A glutamate on one helix of a PIN domain-containing protein from Runella stood out at the binding site, where side chains from two loops of the starting nanobody converged on it. The surrounding surface was largely helical and rich in acidic residues.

Target sequence: MGARYLIDTSGYSRYLDDRLSVESSEFMDSVLEDAPAMCFVVKIELRSFQGDVDREHTIADLVNSSRIIELTDDVIEKTIELRKKAKIKLPDAIIAATAIIHNLTLLSTNDSDFLKVPKLKYKSLNT

Starting nanobody: QVQLVESGGGLVQAGGSLRLSCAASGYTSSIRLMGWYRQAPGKERELVAGIFVRSGNTYYADSVKGRFTISRDNAKNTVYLQMNSLKPEDTAVYYCAASLNYRERFKYWGQGTQVTVSS

The two are predicted to dock like this:
């Protein structure tokens, strides 16, 4: 129940495609074993990918093994706040707001968008 | 390689219980994830439950939460599925599955065991 991390779509995609460093992949392994949080936006994006059957089944297992965080009023208000302060796409703003509201560290490879978000705990997977 | 053998299936009345077992043999030290899937006639194979071998953390399909429990006996390389409060819609062939990593679908599958729940 005490998830510490929230992973965005880029983190999952690079991990599944084996495009992370050894260190980042091993870190992802440890996070995935402890039932990470997953924003509902990320669930939608991952489940919307039209890949082969094996990839779709792997994604389904990852979703089922994660704590899905749904949209709530406090996340909505934080998303609005973030979008007034910075040029950030709506999906990314929702993900960042979710991490802030739930006191989670966001894992991502999208450094350019997330490093500019104030008060976001962020760990890059681009190491 | 890894071989998986299921047992414990059978016929049971609605409201009843069954316990499935899956024994793993071969290169079992490399297993990272084990689980149970099921397939009813005319339907796609679907997840029932999974267990992370290293952490012991478990997860379930929504349709079985609160009724089914997955567990593992590390000493025997055996995974169990305790199925309580069974319903006719639980009728399916149940498959044990194992994977060596988290990036690929389950690689190893048993032959399946039939579970039939009558009303």
């Amino acid at each position: 129940m005490g998830a510490r991390y929230l992973i965005d779509t880029s983190g999952y995609s690079r991990y599944l495609d084996d495009r992370l460093s050894v260190e980042s992949s091993e870190f992802m392994d440890s996070v995935l074993e402890d039932a990470p949080a997953m924003c509902f936006v990320v669930k939608i994006e991952l489940r919307s990918f039209q890949g082969d059957v094996d990839r779709e089944h792997t994604i389904a297992d990852l979703v089922n093994s994660s704590r899905i965080i749904e949209l709530t009023d406090d996340v909505i208000e934080k998303t609005i706040e973030l979008r007034k302060k910075a040029k950030i796409k709506l999906p990314d703003a929702i993900i960042a707001a979710t991490a802030i509201i739930h006191n989670l560290t966001l894992l991502s490879t999208n450094d350019s968008d997330f490093l500019k978000v104030p008060k976001l705990k962020y760990k890059s997977l681009n190491t | 390689q890894v071989q998986l053998v299921e047992s414990g299936g059978g016929l049971v009345q609605a409201g009843g219980s069954l316990r499935l077992s899956c024994a793993a043999s071969g290169y079992t030290s490399s297993i990272r994830l084990m689980g149970w899937y099921r397939q009813a006639p005319g339907k796609e194979r679907e997840l029932v439950a999974g267990i992370f071998v290293r952490s012991g953390n478990t997860y379930y399909a929504d349709s079985v939460k609160g009724r089914f429990t997955i567990s593992r006996d590390n000493a025997k390389n055996t995974v169990y599925l305790q199925m309580n409060s069974l319903k006719p819609e639980d009728t399916a062939v149940y498959y044990c599955a194992a994977s060596l990593n988290y990036r690929e679908r389950f690689k190893y599958w048993g032959q399946g065991t039939q579970v039939t729940v009558s009303s």

All structures and outcomes here were predicted by a model, and none came from experiment. Residues are numbered sequentially along each chain, not by an antibody scheme. Each mutant was built on the incumbent, the best design up to that point, and compared with it. Substitutions were always in the nanobody.

## Mutant 1: Arg105→Asn

With Arg105→Asn in CDR3, the nanobody was predicted to bind much more weakly. The arginine had formed a salt bridge with target Asp54, lain against His57 and hydrogen-bonded through its backbone to Thr58. The mutant could not be placed reliably, perhaps because a neutral amide offered this acidic surface too little attraction.

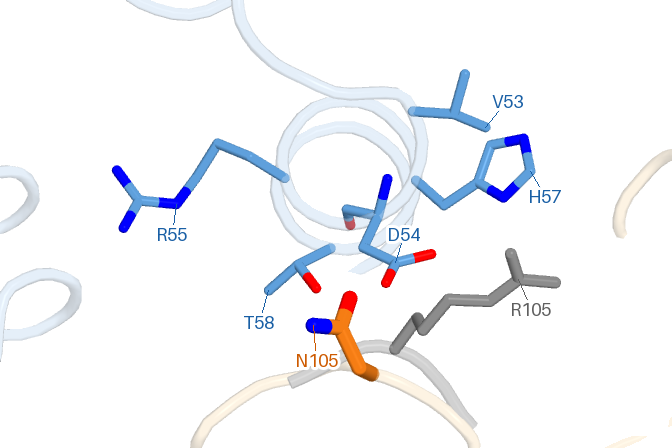
Arg105→Asn is overlaid on the earlier pose near target Asp54, His57 and Thr58, with the old side chain gray, the new one orange and target residues blue. Throughout, dashed lines are the polar contacts of just the one model drawn; the text counts only contacts that most of the models share.

## Mutant 2: Arg103→Asn

Arg103→Asn, also in CDR3, was predicted to diminish binding. Both side chains rested on target Tyr15 and Leu16, and asparagine even added a hydrogen bond to the Tyr15 backbone. That bond apparently could not make up for the lost length or positive charge.

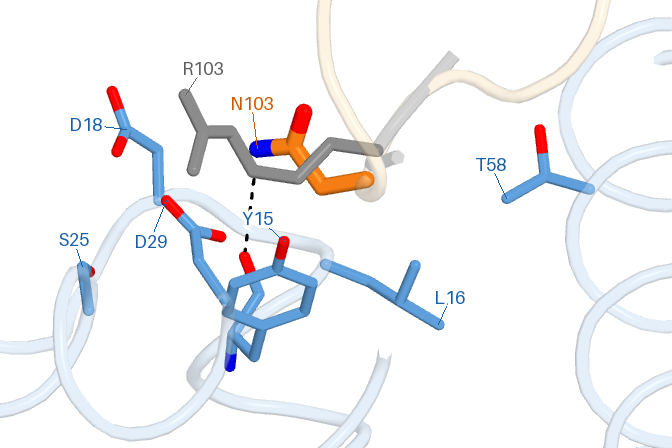
Arg103→Asn is shown with target Tyr15, Leu16 and Asp18.

## Mutant 3: Asn57→Tyr and Arg105→Lys

Combining Asn57→Tyr in CDR2 with Arg105→Lys left predicted binding about the same, and the starting design remained the incumbent. The pose shifted, and position 57 traded hydrogen bonds to target Asp34 and the Glu33 backbone for a hydrogen bond to His57 and packing against His57 and Ala60. Lys105 found no lasting partner. Its retained charge may have mattered, but the two effects could not be separated.

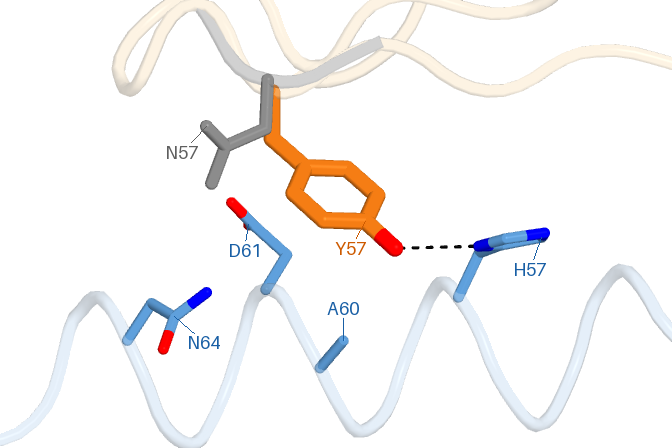
Asn57→Tyr is shown near target His57 and Ala60, with the two binders superimposed.

## Mutant 4: Tyr102→Phe and Phe106→Leu

The CDR3 pair Tyr102→Phe and Phe106→Leu was predicted to boost binding, and this mutant became the incumbent. Tyr102 had leaned on target Asp29 and Glu33, hydrogen-bonding to the latter. Without the hydroxyl, the ring settled among Tyr15, Leu32, Thr58, Asp61 and Leu62, a more hydrophobic setting. Phe106 had only grazed target Asp61, and leucine made no persistent contact. Elsewhere, nanobody Tyr59 gained a hydrogen bond to Asp61, and Arg103 a salt bridge to Asp29. This comparison alone could credit neither substitution.

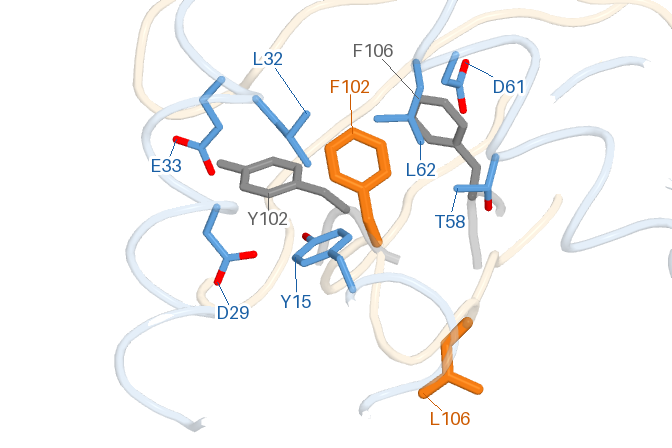
Tyr102→Phe and Phe106→Leu are shown with target Tyr15, Leu32, Glu33 and Asp61.

## Mutant 5: Tyr59→Trp

The CDR2 mutant Tyr59→Trp was predicted to bind more weakly. Tryptophan still covered target Asn64 and Ser65 but lost tyrosine's packing and hydrogen bond with Asp61. The salt bridge from nanobody Lys107 to Asp61 also disappeared. The larger ring probably could not present a donor where the hydroxyl had been.

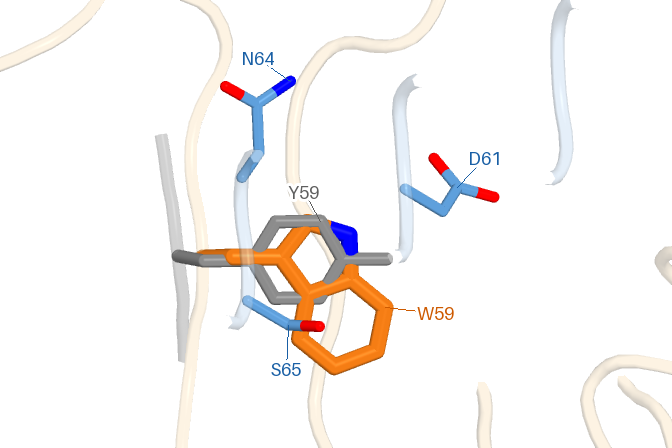
Tyr59→Trp is shown with target Asp61, Asn64 and Ser65.

## Mutant 6: Leu33→Tyr and Tyr59→Lys

Together, Leu33→Tyr in CDR1 and Tyr59→Lys were predicted to diminish binding sharply. Leu33 had merely brushed target Asp61, whereas Tyr59 had hydrogen-bonded to it. No dependable pose emerged, and either the added bulk at 33 or the missing ring at 59 could have been responsible.

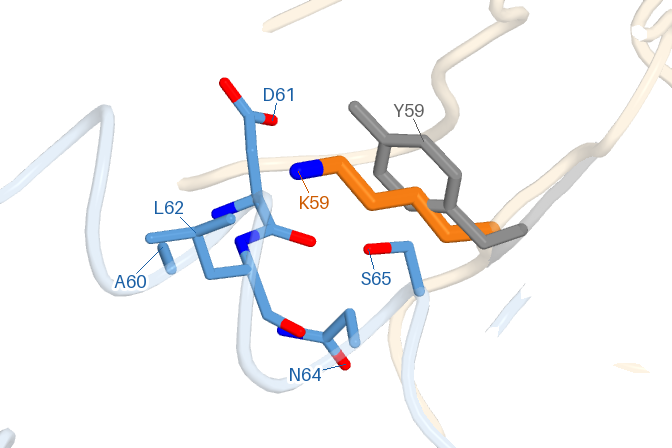
Tyr59→Lys is overlaid on the earlier pose near target Asp61, Asn64 and Ser65.

## Mutant 7: Tyr59→Ile

Tyr59→Ile gave a nanobody predicted to bind far more weakly, with no trustworthy placement on the target. Isoleucine has neither a hydroxyl for target Asp61 nor a flat face for Asn64 and Ser65, which suggested that hydrophobicity alone was insufficient here.

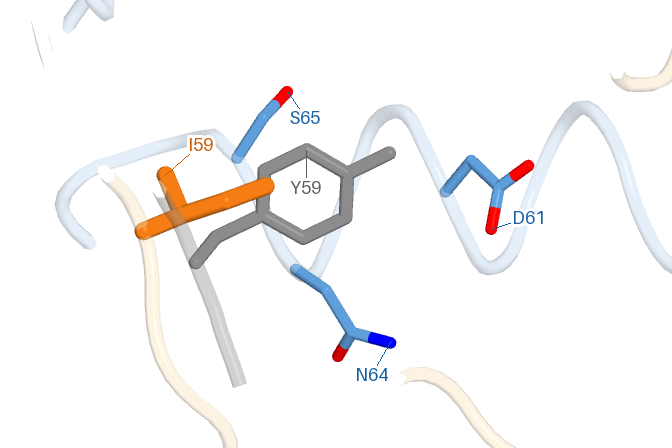
Tyr59→Ile is shown with target Asp61, Asn64 and Ser65.

## Mutant 8: Arg105→Asp

Reversing a charge with Arg105→Asp was predicted to diminish binding greatly. In the incumbent, the arginine paired with target Asp52, despite lying near the like-charged Arg55. The mutant's pose was uncertain. As with asparagine, losing the positive charge was a plausible cause, and aspartate may have added repulsion.

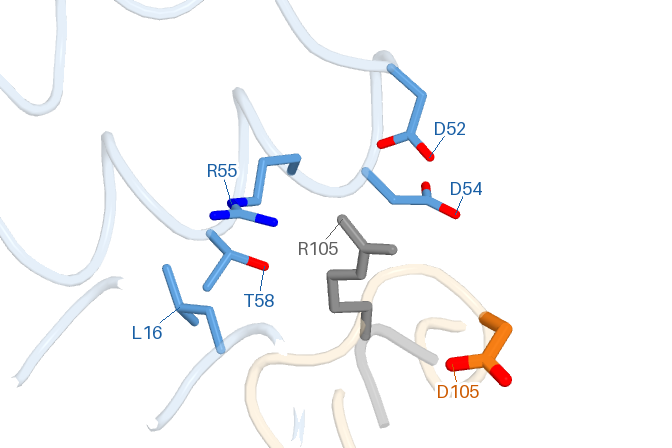
Arg105→Asp is overlaid on the earlier pose near target Asp52, Asp54 and Arg55.

## Mutant 9: Asn57→Met

Asn57→Met made little difference to predicted binding and was not kept. Methionine gave up the hydrogen bond to the backbone of target Glu33 and instead lay across Glu33, Asp34 and Ala35. The new packing seemed to offset the lost bond.

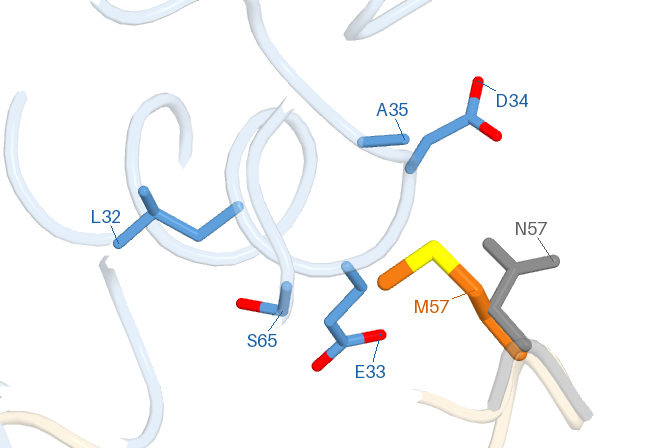
Asn57→Met is shown with target Glu33, Asp34 and Ala35.

## Mutant 10: Leu33→Phe

The Leu33→Phe mutant was predicted to bind much more weakly. Leucine had hardly touched target Asp61, and phenylalanine held no stable contact, so the damage looked indirect. Nanobody Tyr59 lost its hold on Asp61, and Leu47 left target Asn64, as though the ring had displaced its neighbours.

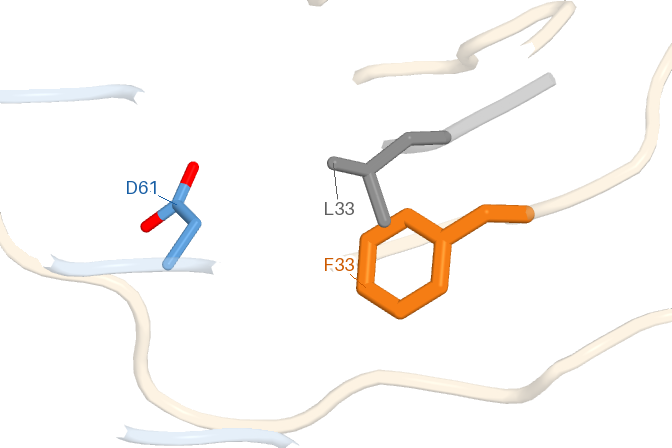
Leu33→Phe is shown with target Asp61.

## Mutant 11: Tyr59→Asp

Tyr59→Asp was predicted to diminish binding. The nanobody adopted a different pose, in which position 59 left target Asp61, Asn64 and Ser65 to touch Ser21 and Val22, hydrogen-bonding to the Val22 backbone. In the original pose, the new carboxylate would presumably have been repelled by Asp61.

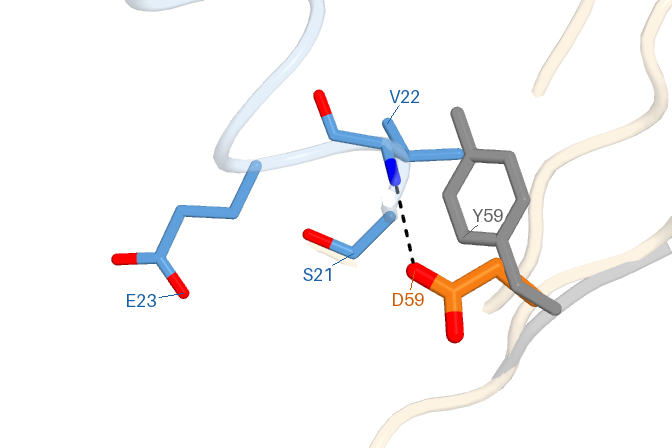
Tyr59→Asp is shown near target Ser21 and Val22, with the two binders superimposed.

## Mutant 12: Lys107→Arg

Carrying Lys107→Arg in CDR3, the nanobody was predicted to bind more tightly and took over as incumbent. Arginine preserved lysine's salt bridge with target Asp61 and added a hydrogen bond to Thr58. Its broad guanidinium group probably made it easier to engage both.

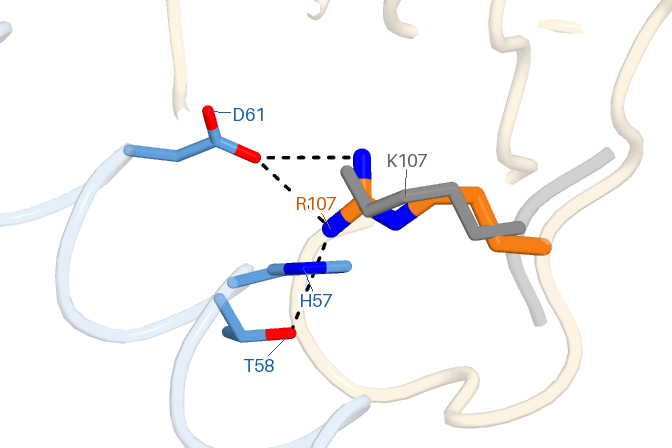
Lys107→Arg is shown with target His57, Thr58 and Asp61.

## Mutant 13: Phe102→Tyr

The reversion Phe102→Tyr was predicted to boost binding and was carried forward. The ring kept target Tyr15 and Leu32, left Thr58, Asp61 and Leu62, and regained Asp29 and the hydrogen bond to Glu33. Nanobody Arg54 and Ser55 also returned to Glu33, although Arg107 lost its bond to Thr58, and the salt bridges of Arg32 to Glu33 and Arg103 to Asp29 broke. The result hinted that Leu106 lay behind the gain in mutant 4, though Arg107 had since changed the background.

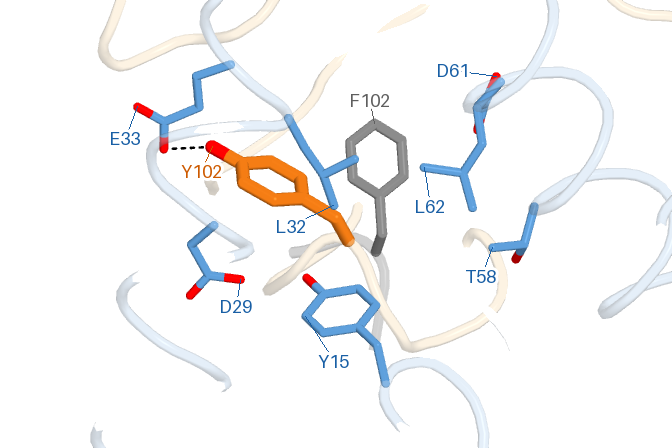
Phe102→Tyr is shown with target Tyr15, Asp29, Leu32 and Glu33.

## Mutant 14: Asn57→Met

On the new incumbent, Asn57→Met again left predicted binding essentially unchanged and was not adopted. Packing against target Glu33 and Ala35 replaced the hydrogen bond to the Glu33 backbone, further evidence that this bond was exchangeable.

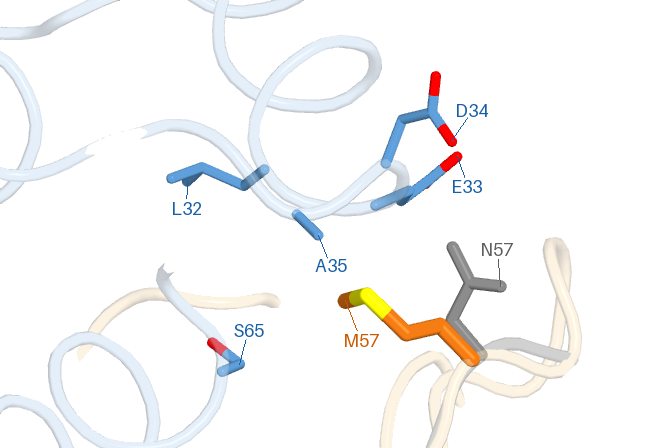
Asn57→Met is shown with target Glu33, Asp34 and Ala35.

## Mutant 15: Arg103→Ile

With Arg103→Ile, the design was predicted to bind more weakly. Arginine had stretched over target Tyr15 and Leu16 and formed a salt bridge with Asp18, whereas isoleucine only touched Asp18. Since polar asparagine had also fared poorly, the position seemed to favor a long, positive side chain.

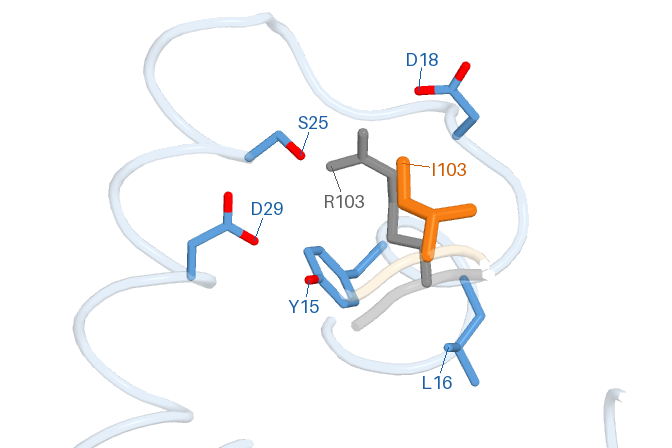
Arg103→Ile is shown with target Tyr15, Leu16 and Asp18.

## Mutant 16: Leu33→Val and Arg54→Lys

Pairing Leu33→Val with Arg54→Lys in CDR2 was predicted to diminish binding. Lysine lay against target Glu33 as arginine had, and valine lacked even leucine's faint contact with Asp61. These small differences explained little, but nanobody Phe52 lost target Leu32, and Tyr59 lost its hydrogen bond to Asp61. Neither substitution could be singled out.

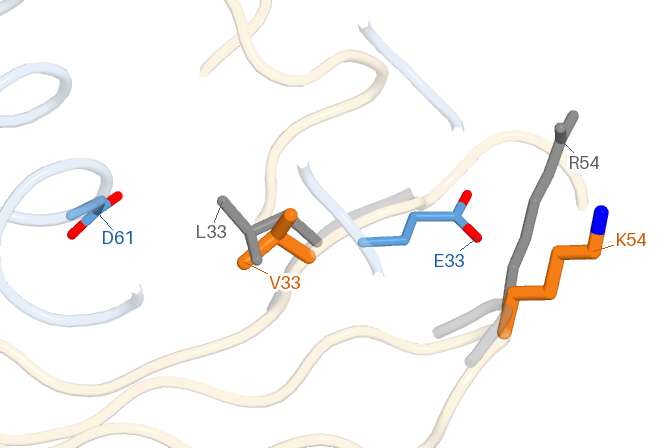
Leu33→Val and Arg54→Lys are shown with target Glu33 and Asp61.

## Mutant 17: Phe52→Gln

Phe52→Gln in CDR2 was predicted to diminish binding severely. The ring had nestled against target Leu32, Glu33 and Ser65, while glutamine offered only a hydrogen bond to the Leu32 backbone. Nanobody Tyr102 also lost its bond to Glu33, suggesting that Phe52 had both buried surface and steadied nearby contacts.

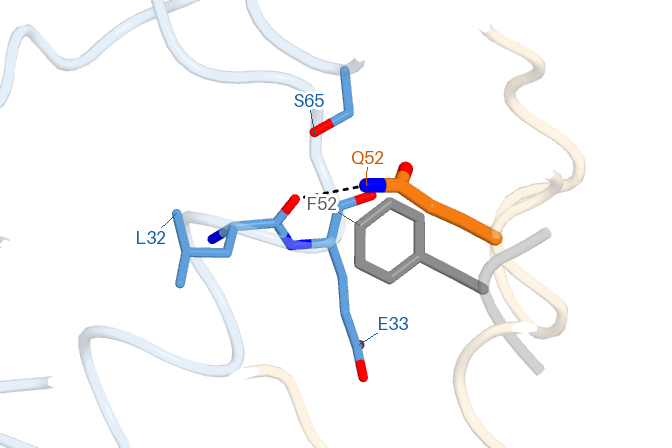
Phe52→Gln is shown with target Leu32, Glu33 and Ser65.

## The resulting design

The best design overall was mutant 13, which differed from the start only by Phe106→Leu and Lys107→Arg. It was predicted to bind far more tightly than the starting nanobody, with a confidently modelled interface.

Final sequence: QVQLVESGGGLVQAGGSLRLSCAASGYTSSIRLMGWYRQAPGKERELVAGIFVRSGNTYYADSVKGRFTISRDNAKNTVYLQMNSLKPEDTAVYYCAASLNYRERLRYWGQGTQVTVSS

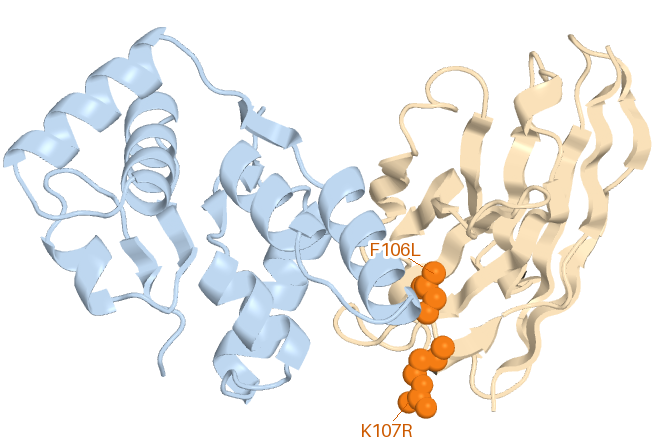
The final complex is shown with the target pale blue, the nanobody pale orange and the side chains that differ from the start as orange spheres.

## What the predictions favored

The predictions favored aromatic rings at the core of the interface: nanobody Phe52 against target Leu32, Tyr102 against Tyr15 and Leu32 with a hydrogen bond to Glu33, and Tyr59 across Asn64 and Ser65 with a hydrogen bond to Asp61. Framework Tyr37, Leu47 and Trp109 extended the contact along the target helix bearing His57 and Asn64, but were never varied.

Long, positive side chains suited the acidic surroundings, with arginine favored at nanobody position 103 near target Asp18, arginine over lysine at 107 near Asp61, and probably a positive charge at 105. Leucine was retained at 33 and 106 despite little direct contact, and position 57 accepted methionine as readily as asparagine. The changes to avoid were an aromatic ring at 33, a short neutral or acidic residue at 103 or 105, and the loss of Phe52 or Tyr59.